# Fitting a minibinder to an ABM domain

A tryptophan offers the broadest ring on this helical binding site, where it shares the surface with other nonpolar side chains and a stretch of polar and charged ones. The target is an ABM domain-containing protein from the Terrabacteria group, and the sequence shown may be just one domain of it. All structures and binding effects described here come from computation, with no measurement behind them.

Target sequence: MSGPFIFAATYTIKSEKLEEARQRLKEIADLVETNEPRLIAFNFYLDEQRSKVTCVQVHPDAASMEFHMNVISEHLSRAFEWLDTVEGEQVYGTPTAALEAGLRQWAGPNGLTVMPVHEVGFTRTTVR

Starting minibinder: SREDFIQFLVNLLMMGVADASEEEIEKEEEKFRKILKHFKKRFGLSDEDVEEVLRRYEERLRER

Backbone model:
Amino acid sequence: MSGPFIFAATYTIKSEKLEEARQRLKEIADLVETNEPRLIAFNFYLDEQRSKVTCVQVHPDAASMEFHMNVISEHLSRAFEWLDTVEGEQVYGTPTAALEAGLRQWAGPNGLTVMPVHEVGFTRTTVR
Amino acid sequence: SREDFIQFLVNLLMMGVADASEEEIEKEEEKFRKILKHFKKRFGLSDEDVEEVLRRYEERLRER
Repeated sequence: MSGPFIFAATYTIKSEKLEEARQRLKEIADLVETNEPRLIAFNFYLDEQRSKVTCVQVHPDAASMEFHMNVISEHLSRAFEWLDTVEGEQVYGTPTAALEAGLRQWAGPNGLTVMPVHEVGFTRTTVR
Repeated sequence: SREDFIQFLVNLLMMGVADASEEEIEKEEEKFRKILKHFKKRFGLSDEDVEEVLRRYEERLRER
């Protein structure tokens, strides 16, 4: 059994767009929560002083990530109205060639790092 | 590669219409054409690249 498919990315936000970015992050998170019941975890972390945001996502598999790309495609198409640069993207798990190509294109010159093989570990699904 | 990216875009569109009615397909195609226009500008796609994405999409749609 393969482990989770984990994606992380850090972006620089246009300095004059910080408040717009905060609103867009909320919209994206709400959209994702509403439309992606398979997604295990989806969180944005903001460094306001450096105008940087990191998204960390835990998916059950690469197909969940592919679905996610469709769900947010409209936001992605307009993302650079408020984002400045992609500082880097990381994948833990095995993407398809097409998914990897898409993620590499979004990563741009700073690139995508892929660590494809899950060796050992666990993901708790529900803890109350 | 450019080929894998074209395939990514085709997959992205196909996922939006996987279980869609004919009316939903038309609506999704209009949305995706707008998205593709932004992607073309952002990623430097040629007119030929966009045409190839749409050609493959249409082929797959006929086969669904």

The binder has 64 residues, and every residue mentioned with a higher number, such as that tryptophan, W106, belongs to the target. Each variant is made from and compared with the baseline, the best design so far.

## The loop and its flanking helices

What happens when M15S shortens a side chain in the binder's loop? The variant scores level with the baseline, which stays in place. Methionine lies against the target's E66, F67 and N70, while serine reaches only F67. The extra reach appears dispensable here.

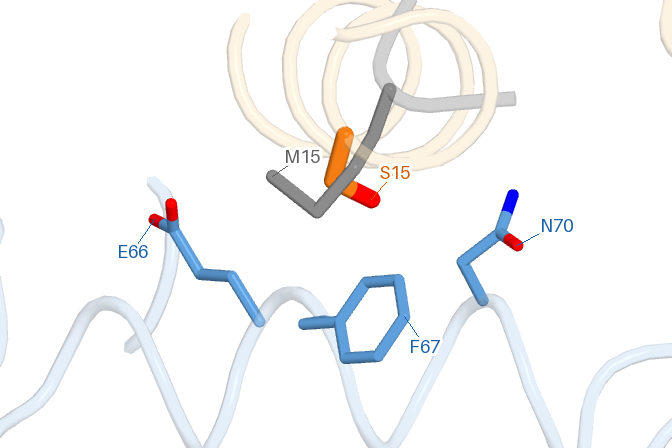
M15S is shown with the old side chain in gray, the new one in orange, and target residues E66, F67 and N70 in blue. Only one of the repeated predictions is pictured each time, with dashes for its possible hydrogen bonds; the text follows the consensus of the predictions, so the two can differ.

How does F5L, in helix 1, fare? Predicted binding is essentially unchanged, and the mutation is not kept. Leucine retains phenylalanine's contacts with A101 and Q105 but loses G102. Other contacts shift too: binder R42 gains a hydrogen bond to the W106 backbone, while F8 leaves M69. A nonpolar side chain without a ring seems sufficient.

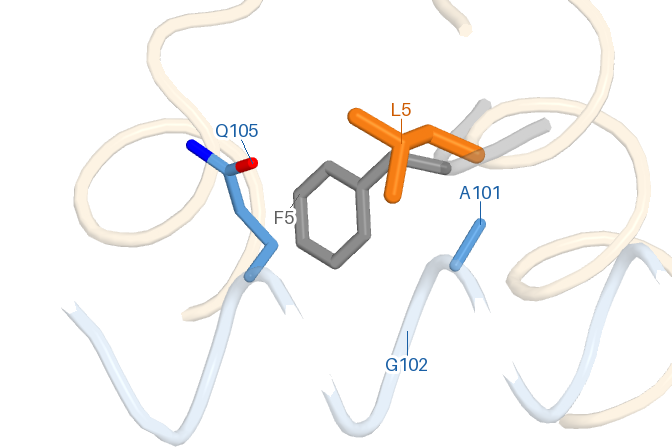
F5L is shown beside target residues A101, G102 and Q105.

What does I35S do in helix 2? It is predicted to impair binding. Isoleucine rests on S73, E74 and S77, which serine hardly grazes. Even polar residues offer surface to pack against, and a new hydrogen bond from binder E28 to N70 apparently cannot make up for losing it.

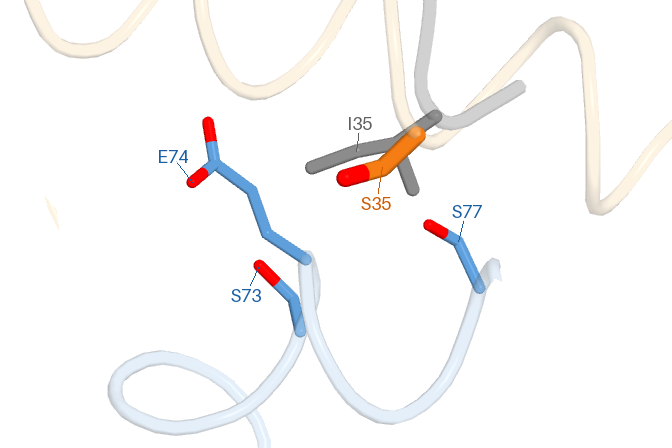
I35S appears with target residues S73, E74 and S77.

## The aromatic cluster

What if F5R in helix 1 accompanies R42A in helix 2? This variant scores far below the baseline. It cannot be placed reliably on the target, so its contacts are unknown. Charge replaces the ring beside A101, G102 and Q105, and alanine removes the long chain that met F80. Either could be responsible.

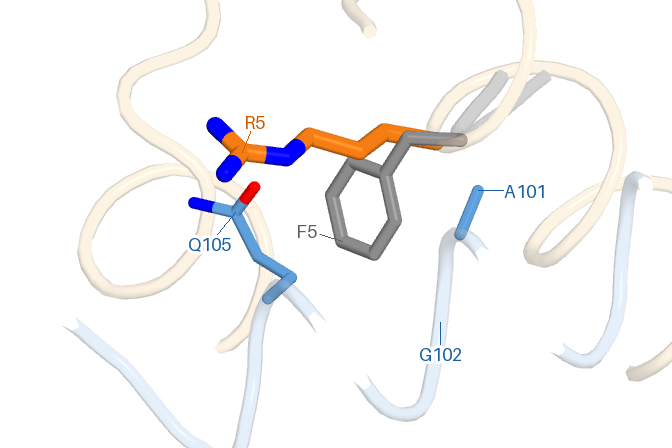
F5R is laid onto the earlier design's pose, near target residues A101, G102 and Q105.

How does the design respond to added hydroxyls, through F5Y and F43Y? It is expected to be a much weaker binder, and its pose is uncertain. In the baseline both rings touch Q105, and F43, in helix 2, also meets W106. A buried hydroxyl needs room and a hydrogen-bond partner, which one or both positions may lack.

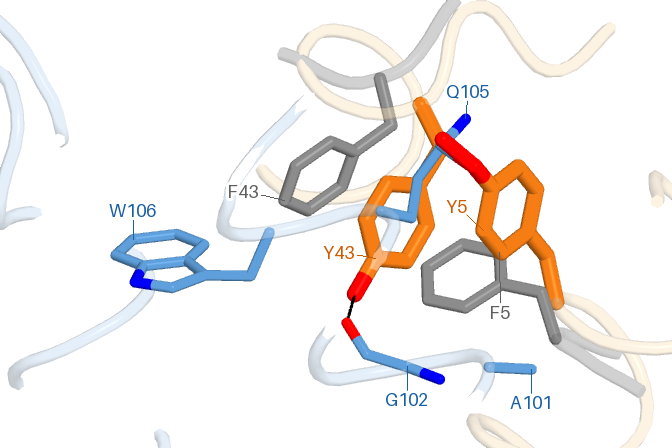
F5Y and F43Y are shown with target residues A101, G102, Q105 and W106.

What about F5E with F43L? The pair is far inferior by the score, with no dependable pose. Glutamate brings charge to the small A101 and G102, which cannot neutralize it, and leucine offers W106 less surface than phenylalanine does. These possible costs cannot be separated.

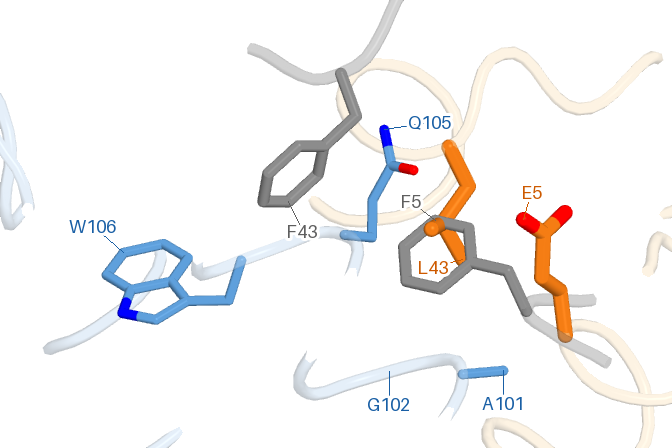
F5E and F43L appear alongside target residues A101, G102, Q105 and W106.

Where does F8Y, in helix 1, lead when paired with R42S? Predicted binding is greatly impaired, and the placement is unresolved. F8 normally nestles among M69, A98, L99 and G102, a nonpolar setting that may disfavor a hydroxyl. However, serine may also forfeit the contact between R42 and F80.

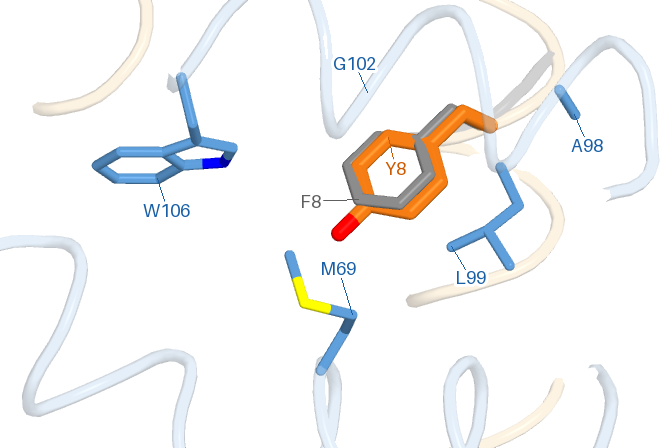
F8Y is overlaid on the earlier design's pose, with target residues M69, A98, L99, G102 and W106.

How do I35K and F43S work together on helix 2? They score below the baseline. Lysine forms a hydrogen bond to S73 and still touches E74, but gives up S77. Serine keeps Q105 and loses W106. The lost packing plausibly outweighs the new bond.

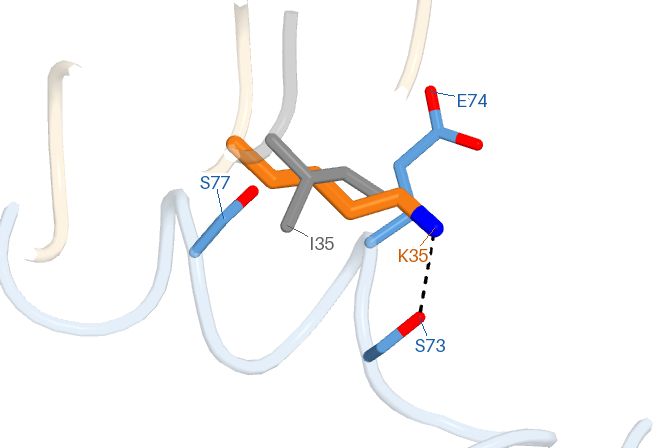
I35K is drawn with target residues S73, E74 and S77.

What follows from exchanging rings for other nonpolar groups, with F8M and F43L? A far weaker binder is expected, and no clear pose emerges. The flat rings may fit against M69 and L99, or against W106, in a way these replacements cannot. The starting design remains the baseline.

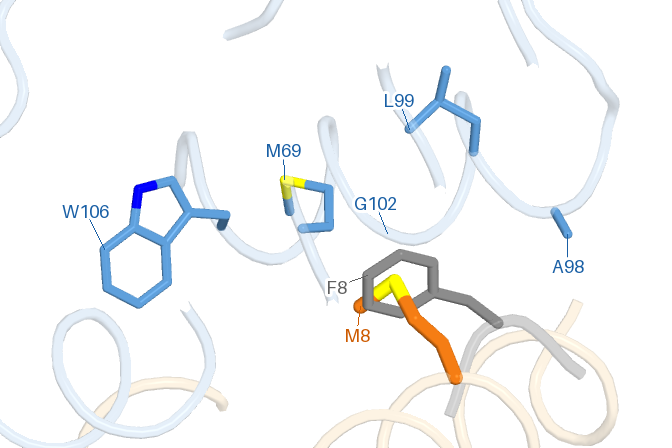
F8M is shown among target residues M69, A98, L99, G102 and W106.

## Helix 1 and the periphery

What is the effect of D4R in helix 1 plus M15F in the loop? The variant is inferior by the score, and its contacts cannot be trusted. One mutation reverses the charge beside A97, and the other puts a rigid ring where flexible methionine met E66, F67 and N70. Neither is isolated as the cause.

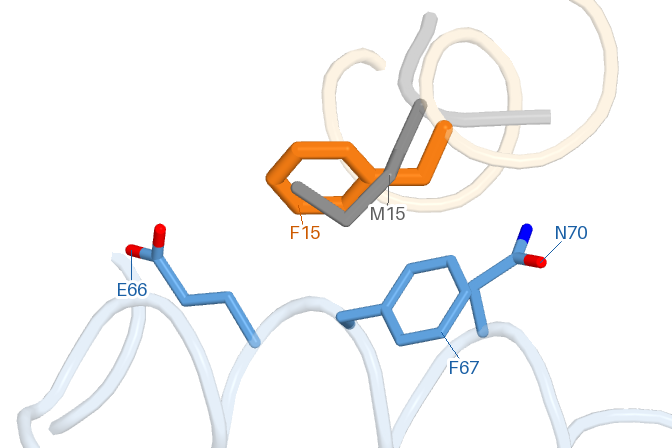
M15F appears with target residues E66, F67 and N70.

How does trimming a helix 2 side chain with I25V turn out? It scores about the same as the baseline and is not adopted. Neither residue touches the target steadily, which fits the result, although binder F39 picks up a contact with L76.

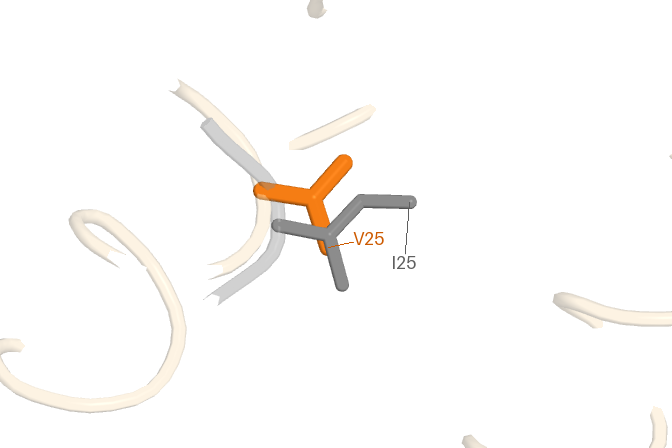
I25V is shown with no target residue close enough to draw.

What does F5Y do alone? It is predicted to impair binding, though less than it does with F43Y. The packing on A101, G102 and Q105 gives way to an uncertain pose. Since leucine is tolerated here, the hydroxyl's polarity or added length is the likely problem.

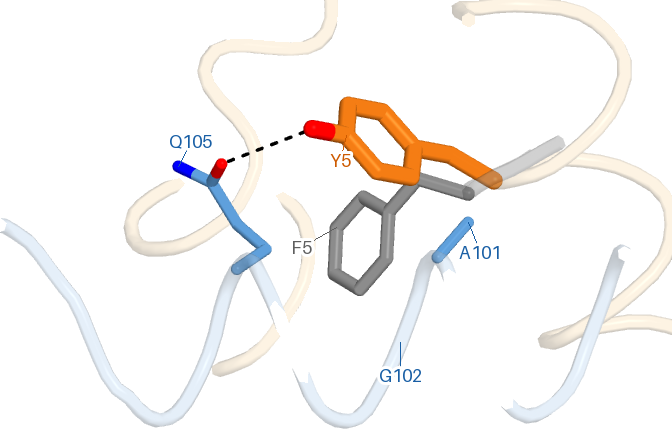
F5Y is drawn beside target residues A101, G102 and Q105.

## The face of helix 2

What comes of H38R in helix 2? This variant scores above the baseline and replaces it. Histidine simply rests against S77, whereas arginine also forms a hydrogen bond to it and extends along R78. Those gains seem to outweigh bringing two positive charges close together. Nearby, binder F39 trades W106 for L76.

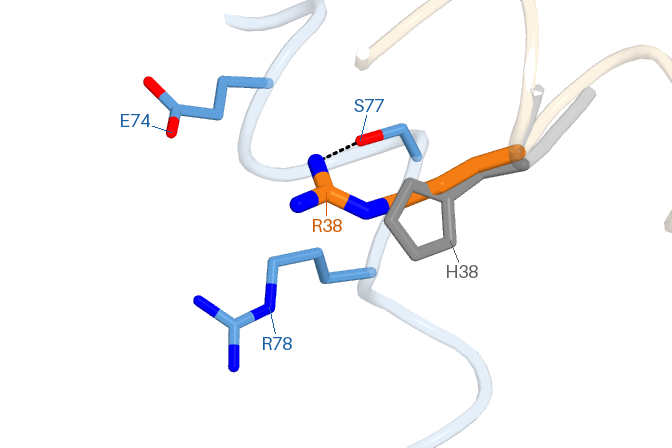
H38R is shown with target residues E74, S77 and R78.

How do R38I and F43A compare with this baseline? Together they are expected to make a weaker binder. Isoleucine touches S77 and W106 but lacks arginine's hydrogen bond and its contact with R78. Alanine holds Q105 and lets go of W106. Binder F39 returns to W106, among other shifts, apparently without compensating. R38 and F43 stay.

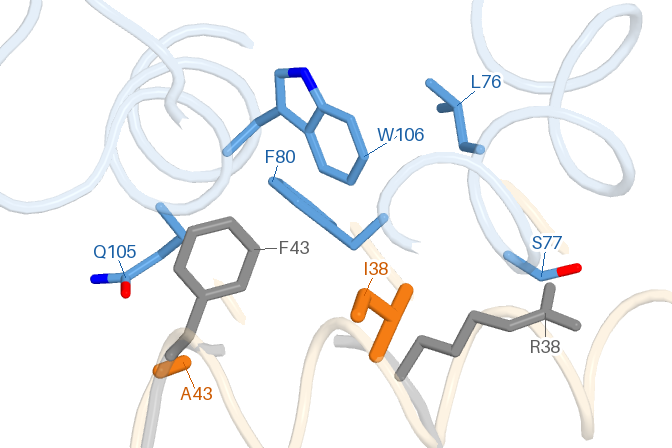
R38I and F43A are shown with the old binder laid onto the new pose, near target residues L76, S77, F80, Q105 and W106.

What if I35L is combined with D4W in helix 1? The result scores far below the baseline, with no reliable placement. Tryptophan may crowd the spot where aspartate met A97, or leucine's different branching may fit poorly on S73, E74 and S77.

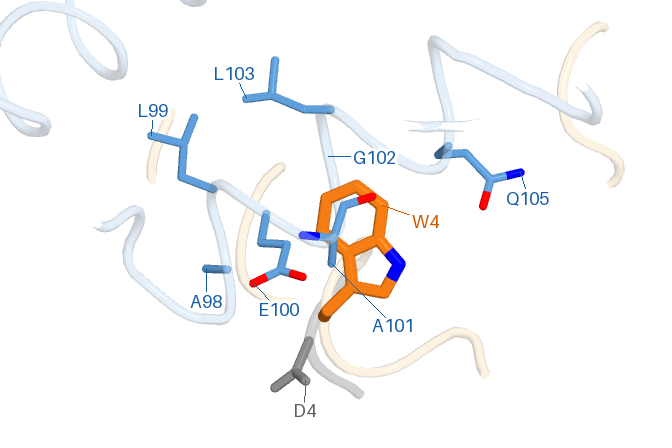
D4W is laid onto the earlier design's pose, beside target residues including A98, L99, E100 and A101.

## The outer positions and the loop

What do A20W in the loop and E28K in helix 2 bring? They are predicted to improve binding, and both join R38 in the baseline. Neither position contacts the target steadily, before or after. Elsewhere, binder K31 gains packing and a salt bridge with E74, while L12 stops packing against N70. Removing the negative charge at position 28 might free K31 to face the target, but neither mutation can be credited alone.

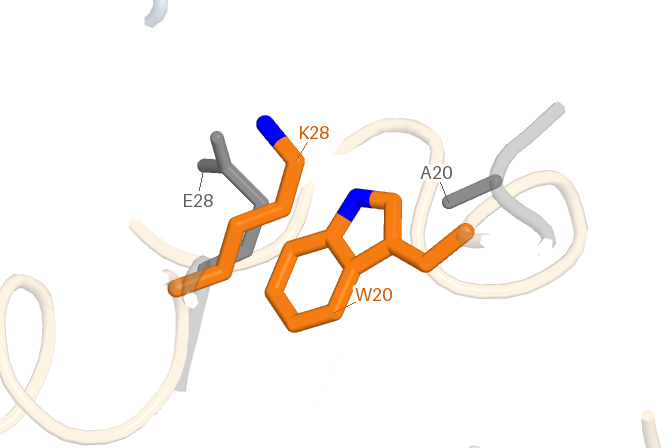
E28K and A20W are shown with no target residue near enough to draw.

How does the same charge reversal fare in helix 3, as E58K? It is far inferior by the score and is dropped. Neither glutamate nor lysine has a steady partner on the target, so the contacts do not explain this result.

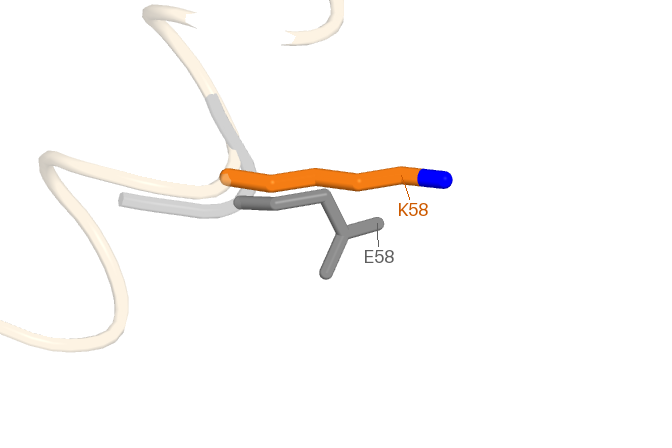
E58K appears with no target residue in drawing range.

What happens when M14I, at the end of helix 1, accompanies M15S? The variant scores below the baseline, so both methionines stay. Position 14 only brushes N70 either way, while serine keeps F67 and N70 but loses E66. M15S alone is neutral in the starting design, which casts suspicion on M14I or the combination, although the baseline has since changed.

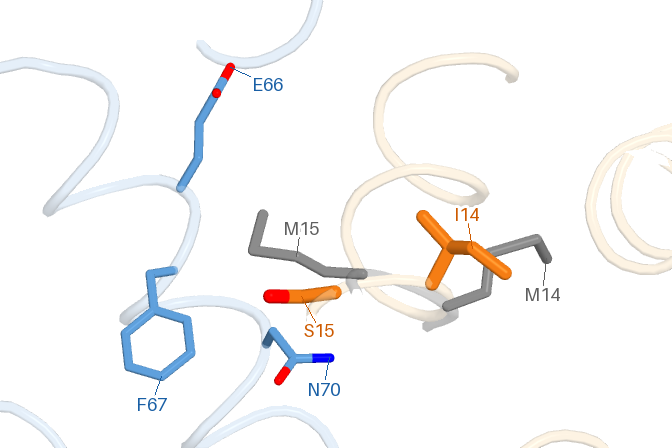
M15S and M14I are drawn with target residues E66, F67 and N70.

## The interface as a whole

The best design carries A20W, E28K and H38R. It scores far above the starting design, and its interface is modelled with confidence.

Final sequence: SREDFIQFLVNLLMMGVADWSEEEIEKKEEKFRKILKRFKKRFGLSDEDVEEVLRRYEERLRER

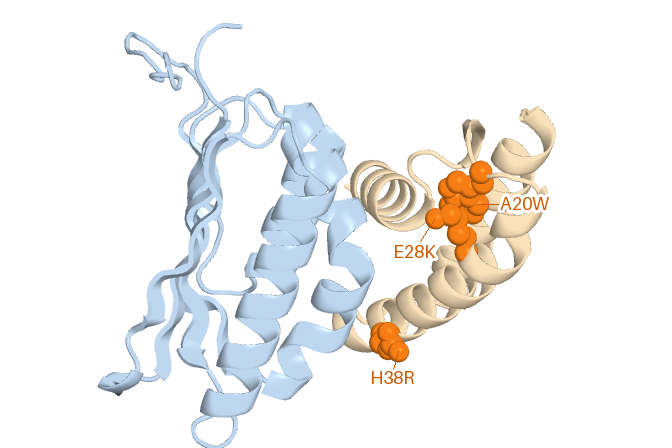
The final complex shows the target in pale blue and the binder in pale orange, with side chains that differ from the start as orange spheres.

The predictions favor a binder with a nonpolar center: F8 among the target's M69, A98, L99 and G102, phenylalanine or leucine at position 5 beside A101 and Q105, and F43 against W106. The case for F8 and F43 rests on paired mutations. Along helix 2, the favored design packs I35 on S73, E74 and S77, with F39 on L76 and R42 on F80. Long, positively charged side chains serve the polar stretch, where R38 bonds to S77 and K31 pairs with E74. L12 and M15 cover the region around N70, although serine can be tolerated at position 15.

The predictions disfavor tyrosine at position 5, serine at 35 and lysine at 58, as well as the tested combinations that put charge at position 5 or replace F8, R42 or F43. They favor keeping the snug nonpolar packing, adding polar bonds beside it, and retaining W20 and K28 together, even though neither makes steady contact with the target.